The starting design is a 120-residue nanobody modelled against a 4'-phosphopantetheinyl transferase superfamily protein from Cyclobacteriaceae, with all three CDR loops touching the target. Every structure and binding outcome here is a computer prediction, not a measurement.

Target sequence: MKSFIGTDIESIERFQRLWTKKPHLLEKLFFSSELEKAKSSNHSAKHLTGLWCAKEAVLKAFAPVLELEVTLIEITKNPKGYPEAIIHHSEISSINYHLSISISHTGEMATATALVQILR

Starting nanobody: QVQLQESGGGLVQPGGSLRLSCAASGSTFFYSRMGWYRQTPGNQRELVATIFSRGDVNYADSLKGRFTISRENAENTVYLQMNSLKPEDTAIYYCKYYFISADFDIGYYWGQGTQVTVSS

Numbering runs sequentially along each chain, not by an antibody scheme. The binder's F30, I100 and F104 cover a hydrophobic patch that includes target L18, L25, L29 and W52. CDR2 reaches target E10 and K60, while the binder's Y37, K96 and Y98 meet an acidic target loop carrying E67 and E69.

Problem: Is R54S in the binder's CDR2 a gain-of-affinity substitution?

Solution: No, it reduces predicted affinity. Arginine forms a salt bridge with target E10 and a hydrogen bond to the backbone of target I9. The much shorter serine bonds to target K60 instead, apparently a poor trade in this design.

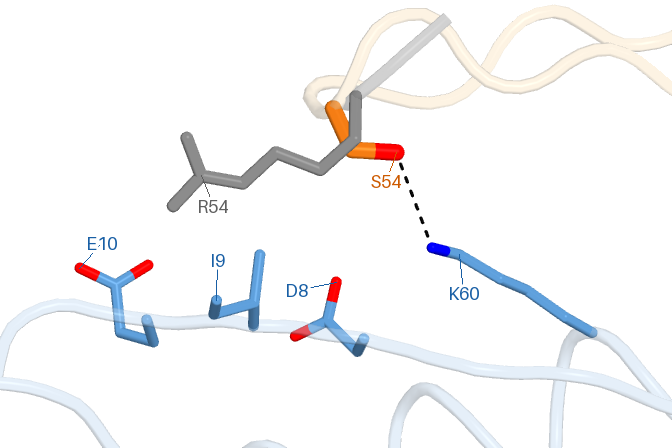
R54S near target I9, E10 and K60, with the old side chain gray, the new one orange and target residues blue. Only one of the repeated predictions is pictured each time, with dashes for its possible hydrogen bonds; the text counts only contacts that most of the models share.

Problem: What happens to binding if we go with F52Y and R54S, both in CDR2?

Solution: Predicted binding gets weaker. F52 rests against target L59, K60 and A63, and the more polar tyrosine keeps only the first two. Serine again swaps target I9 and E10 for K60. Since R54S hurts alone, the tyrosine's share is unclear.

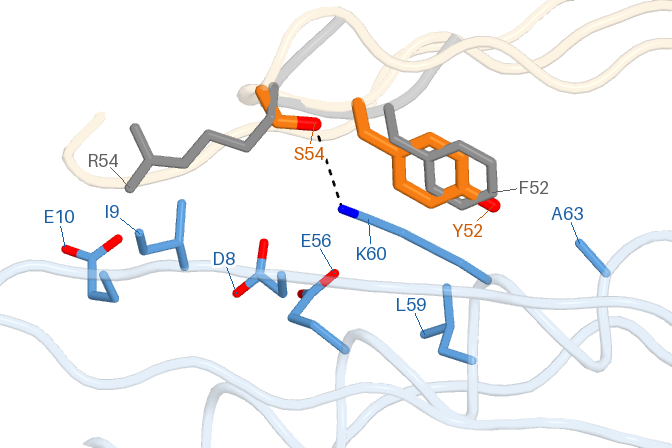
F52Y and R54S near target E10, L59, K60 and A63.

Problem: Are K96S and Y108W in CDR3 likely to strengthen binding?

Solution: No, they are predicted to weaken it greatly. Tryptophan lies against target E67 and E69, where tyrosine only grazes E69, but serine gives up the K96 salt bridge to target E67. Aromatic bulk may be no substitute for positive charge beside this acidic loop.

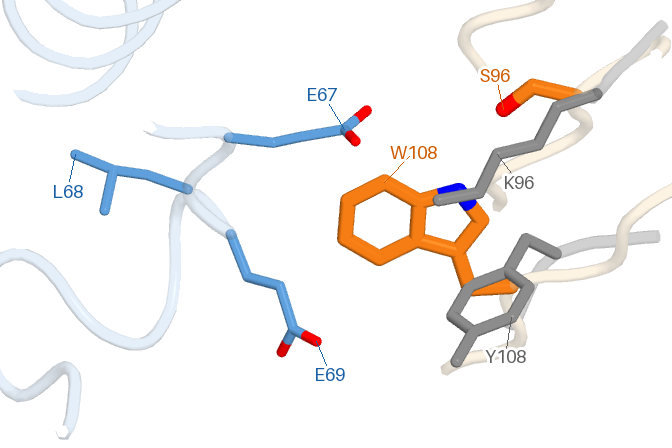
K96S and Y108W near target E67, L68 and E69.

Problem: Would Y108R help or hurt the interaction with the target?

Solution: It helps, in the model. The tyrosine's glancing contact gives way to an arginine that lies along target E69 and forms a salt bridge with it, so complementary charge is the likely reason. This candidate becomes the best design so far.

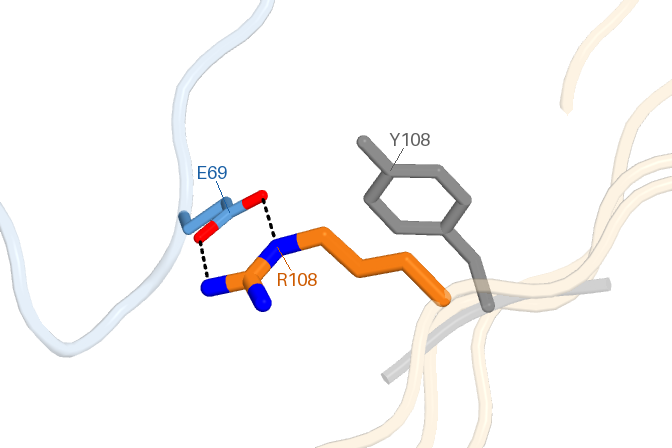
Y108R beside target E69.

Problem: Do A102W and F104G in CDR3 bring a gain in affinity?

Solution: Yes, predicted affinity improves. Tryptophan reaches target K22, where alanine has no lasting contact. Glycine surrenders the phenylalanine's broad packing on the target's leucines and K28, while the binder's F30 picks up target L25. The contacts do not readily explain a net gain, and neither mutation can be credited alone. Both are carried forward.

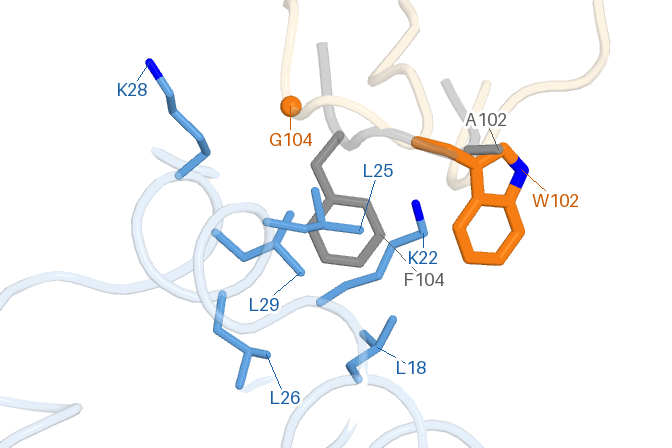
A102W and F104G near target L18, K22, L25, K28 and L29.

Problem: What happens to binding with R54K and the CDR3 mutation I100W?

Solution: It is predicted to weaken. Lysine pairs with target D8 as well as E10 and bonds to the I9 backbone. Tryptophan adds target L18 and W52 to the isoleucine's contact with L29. However, the binder's F30 loses target L25, L29 and W52, suggesting that the large ring crowds it out.

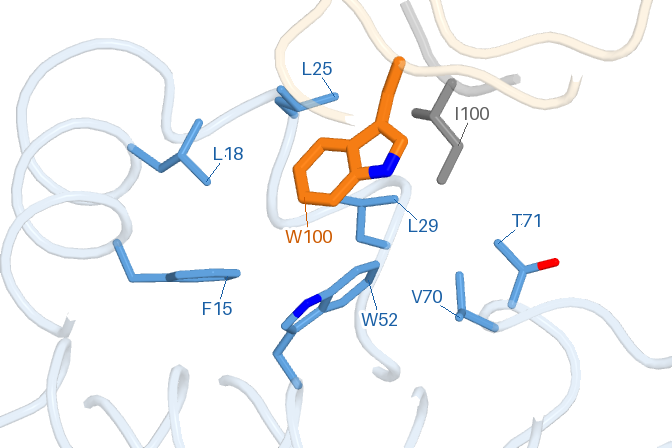
I100W among target L18, L25, L29 and W52.

Problem: Are Y31K in CDR1 and W102G likely to strengthen binding?

Solution: No, modelled binding is far weaker. Y31 packs against target W52, E56 and V70 and hydrogen-bonds to E56. Lysine leaves that site for salt bridges with target D8 and E10, and glycine drops the contact with target K22. The new charge pairs seem not to repay the loss of two aromatic side chains.

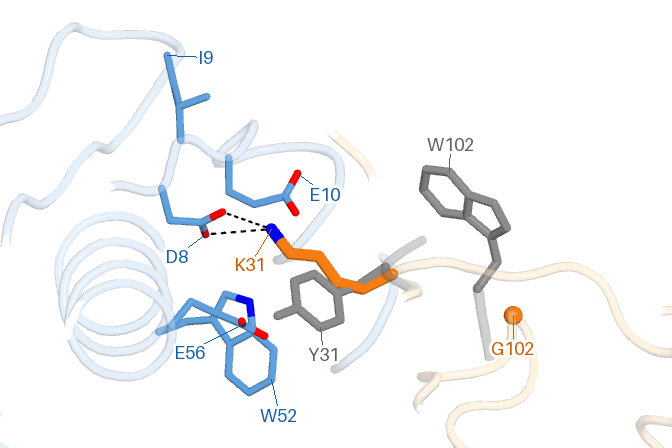
Y31K and W102G with target D8, E10, W52 and E56, the old binder laid onto the new pose.

Problem: Would R54S help or hurt the best design so far?

Solution: Neither, really: predicted binding is about the same. Serine again trades target E10 for K60. In this design, though, R54 already lacks its bond to target I9 and sits near the positive target R14, so there may be less to lose. R54 stays.

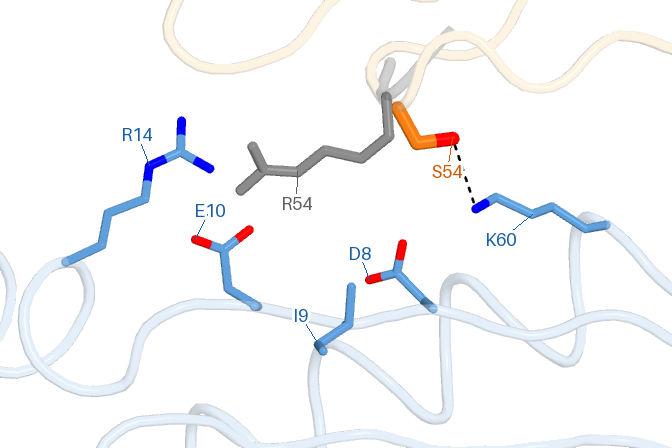
R54S near target E10, R14 and K60.

Problem: Are S32V and R33T in CDR1 a gain-of-affinity pair?

Solution: Yes, computed affinity rises, although the contacts do not show why. Position 32 has no stable target contact before or after. Threonine gives up the arginine's packing on target L59, its salt bridge to E67 and its bond to the L68 backbone, and the binder's W102 leaves target K22. Both mutations join the best design so far.

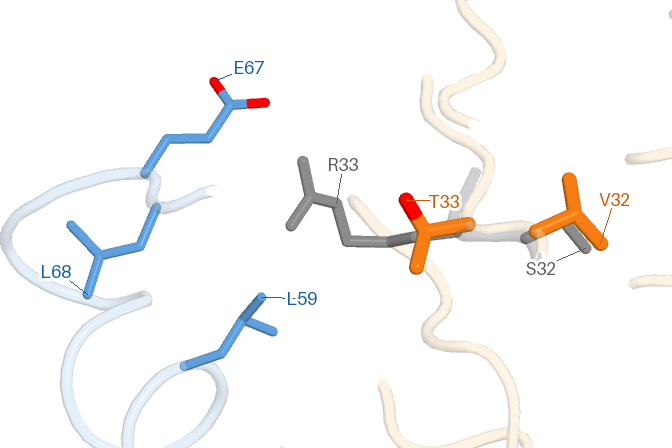
S32V and R33T with target L59, E67 and L68.

Problem: What happens if we go with S53N and R54S in CDR2?

Solution: Predicted binding is roughly unchanged. Asparagine only brushes target E56, to which S53 hydrogen-bonds, and S54 turns from target E10 to K60. These polar contacts appear tolerant of change, but the candidate is not kept.

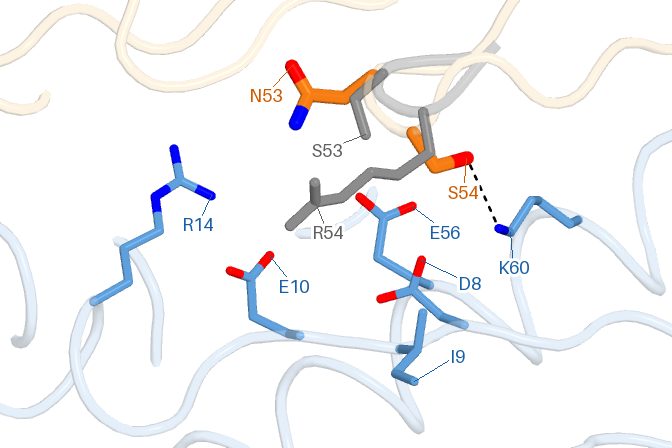
S53N and R54S near target E10, E56 and K60.

Problem: Is F52P together with Y98V in CDR3 likely to strengthen binding?

Solution: No, the prediction is far worse, and the binder cannot be placed reliably enough to read new contacts. The mutations remove one ring from target L59, K60 and A63 and another that rests on target E69 and bonds to T71. Proline might also distort CDR2.

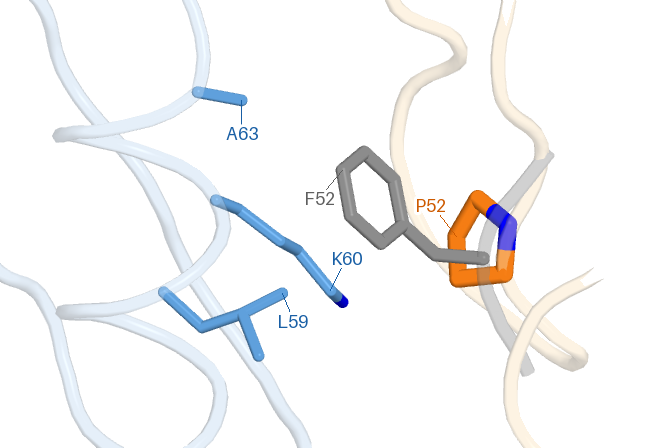
F52P near target L59, K60 and A63, the variant laid onto the earlier design's pose.

Problem: Would F30E in CDR1 help or hurt the interaction?

Solution: It is predicted to hurt. The backbone hydrogen bond to target R14 survives, but the ring's packing against target R14, L18, L25, L29 and W52 disappears. A charged carboxylate probably suits this largely hydrophobic patch poorly.

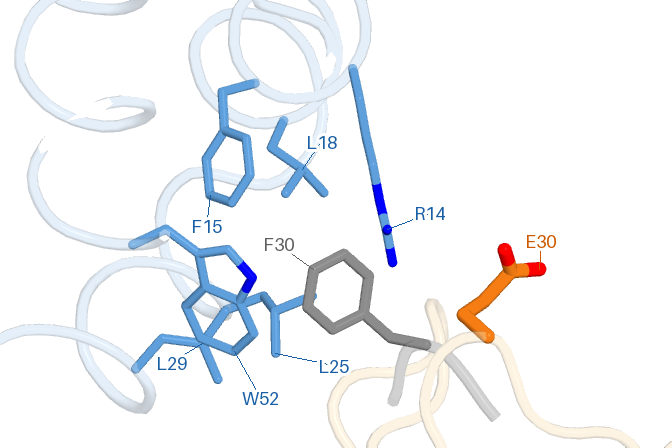
F30E among target R14, L18, L25, L29 and W52.

Problem: Do Y31V and R54E increase affinity?

Solution: No, predicted affinity falls sharply. Valine keeps target W52 but loses V70 and the hydrogen bond to E56. Glutamate exchanges the salt bridge with target E10 for one with K60, bringing its negative charge close to target D8 and E56. Lost packing and repulsion could both contribute.

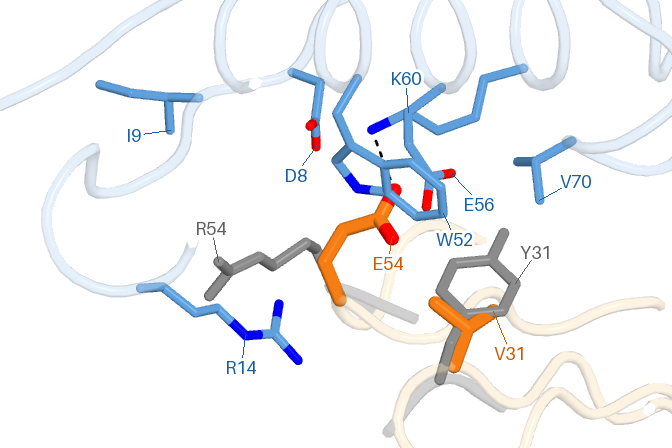
Y31V and R54E near target D8, W52, E56, K60 and V70.

Problem: What happens to binding with Y98R and I100W?

Solution: It gets much weaker in the model. Arginine touches target L59 and E69 but forms no salt bridge and loses the tyrosine's bond to target T71. Tryptophan spreads from target L29 onto W52 and V70, and the binder's F30 again loses target L25, L29 and W52. The two rings may be competing, though I100W is not tested alone.

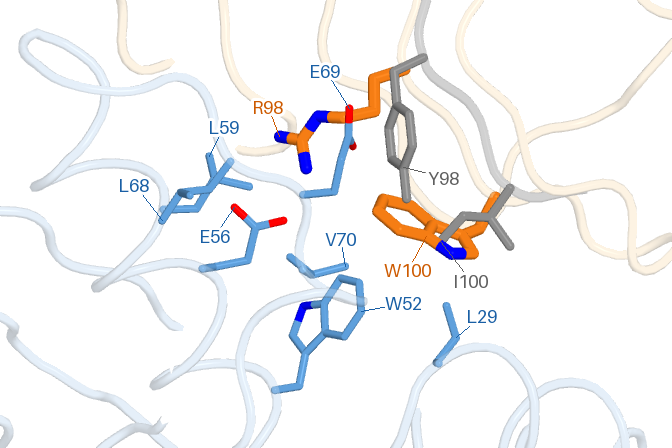
Y98R and I100W near target L29, W52, L59, E69 and V70.

Problem: With V32 and T33 in place, is R54S alone likely to strengthen binding?

Solution: No, it is predicted to be neutral. A hydrogen bond to target K60 seems worth about as much as a salt bridge to target E10 made beside the like charge of target R14. The best design so far keeps arginine.

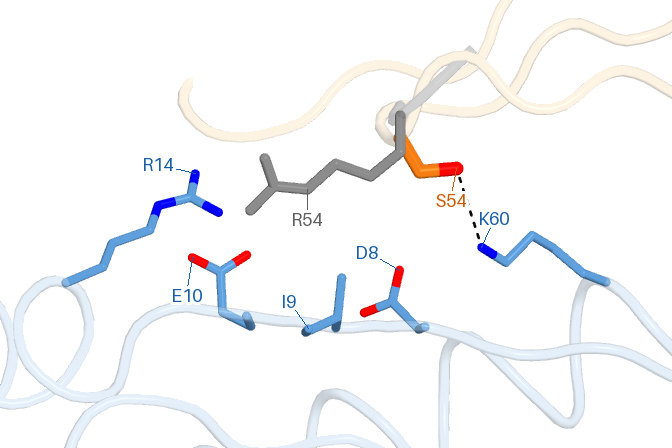
R54S with target E10, R14 and K60.

Problem: Would Y31H and S53V help or hurt?

Solution: They hurt predicted binding. Histidine preserves the tyrosine's contacts with target W52, E56 and V70, hydrogen bond included, whereas valine cannot make the serine's bond to target E56. The S53N candidate loses that bond without evident cost, so the smaller ring or a nonpolar valine beside an acid may matter more.

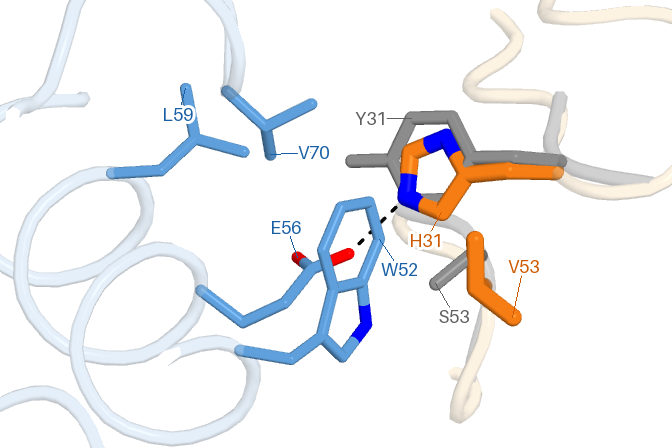
Y31H and S53V near target W52, E56 and V70.

Problem: Are D56G in CDR2 and G104K in CDR3 gain-of-affinity substitutions?

Solution: No, together they lower computed affinity. D56 lies against target K60 and forms a salt bridge with it, and glycine does neither. Lysine finds no steady partner, where G104 skims target L25 and K28. The lost charge pair is a plausible cause, though it is not isolated.

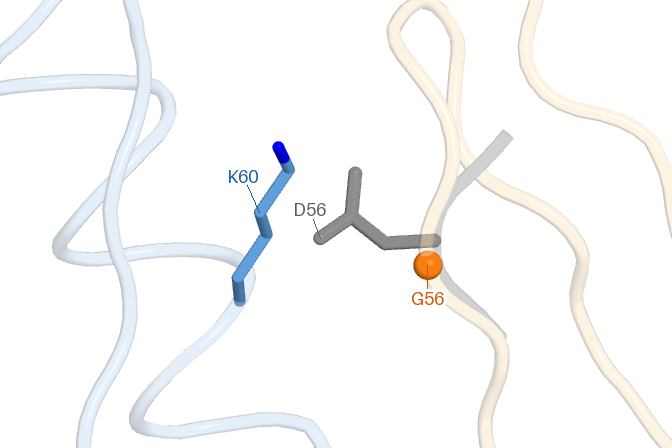
D56G beside target K60.

Problem: What happens to binding if we go with F52Y and R108P?

Solution: It is expected to weaken. Tyrosine again keeps target L59 and K60 but misses A63. Proline removes the arginine's packing and salt bridge at target E69, which probably undoes the benefit of Y108R, although either mutation may contribute.

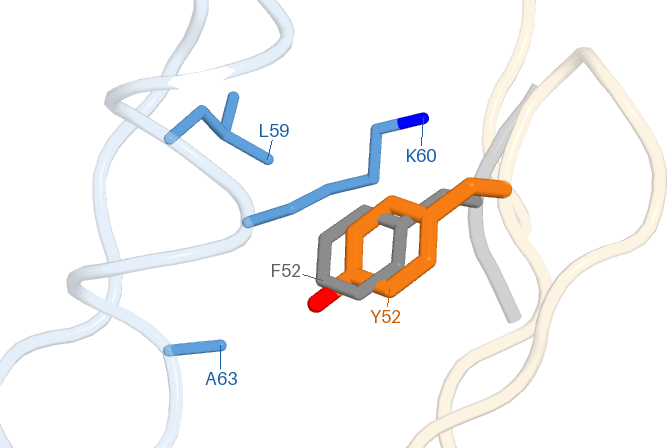
F52Y near target L59, K60 and A63.

Problem: Is K96D likely to strengthen binding?

Solution: No, it weakens predicted binding. Aspartate loses the salt bridge to target E67, and the binder's R108 switches its own from target E69 to E67. The acidic loop appears to prefer a positive partner for each glutamate.

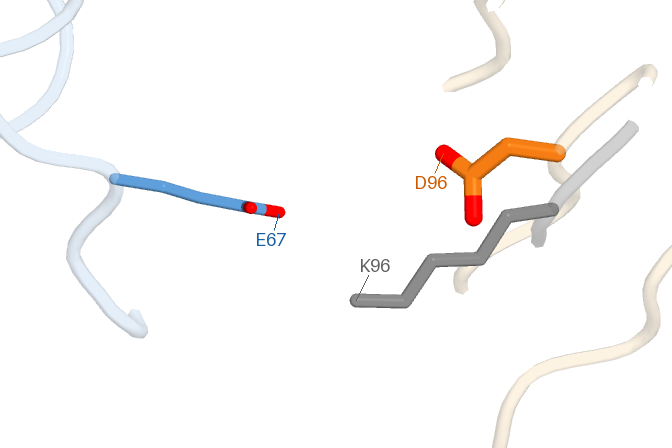
K96D beside target E67.

The best design overall carries S32V, R33T, A102W, F104G and Y108R. It is predicted to bind far better than the starting nanobody, with a confidently modelled interface.

Final nanobody: QVQLQESGGGLVQPGGSLRLSCAASGSTFFYVTMGWYRQTPGNQRELVATIFSRGDVNYADSLKGRFTISRENAENTVYLQMNSLKPEDTAIYYCKYYFISWDGDIGRYWGQGTQVTVSS

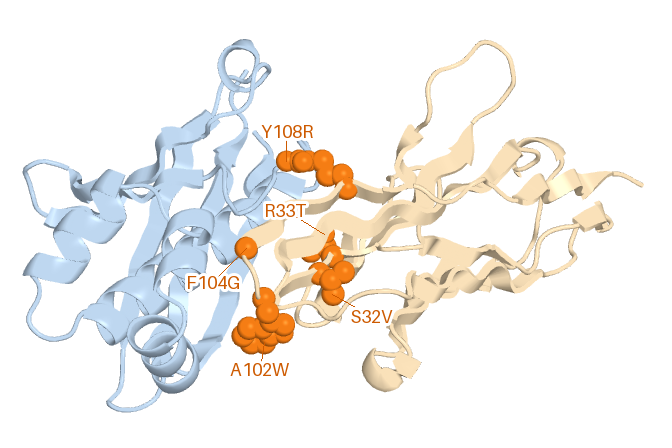
The final complex, with the target pale blue, the binder pale orange and the side chains that differ from the start as orange spheres.

Against this target, the predictions favor aromatic packing supported by matched charges. The binder's F30 covers the target's leucines and W52, Y31 packs against and bonds to target E56, F52 rests on target L59, K60 and A63, and Y98 spans target E69 and T71. Positive side chains at binder positions 96 and 108 suit target E67 and E69, and an acid at 56 suits target K60. Single mutations support F30, K96 and R108, while the evidence for the rest comes from pairs.

The predictions also favor V32 with T33 and W102 with G104, for reasons the contacts leave open. In the later designs, binder position 54 accepts arginine or serine about equally. The changes to avoid are an acid at 30 or 96 and, judging from paired mutations, tryptophan at 100, proline at 52 or 108, and the replacement of Y31 or Y98. New contacts at one position are best weighed against what its neighbors lose.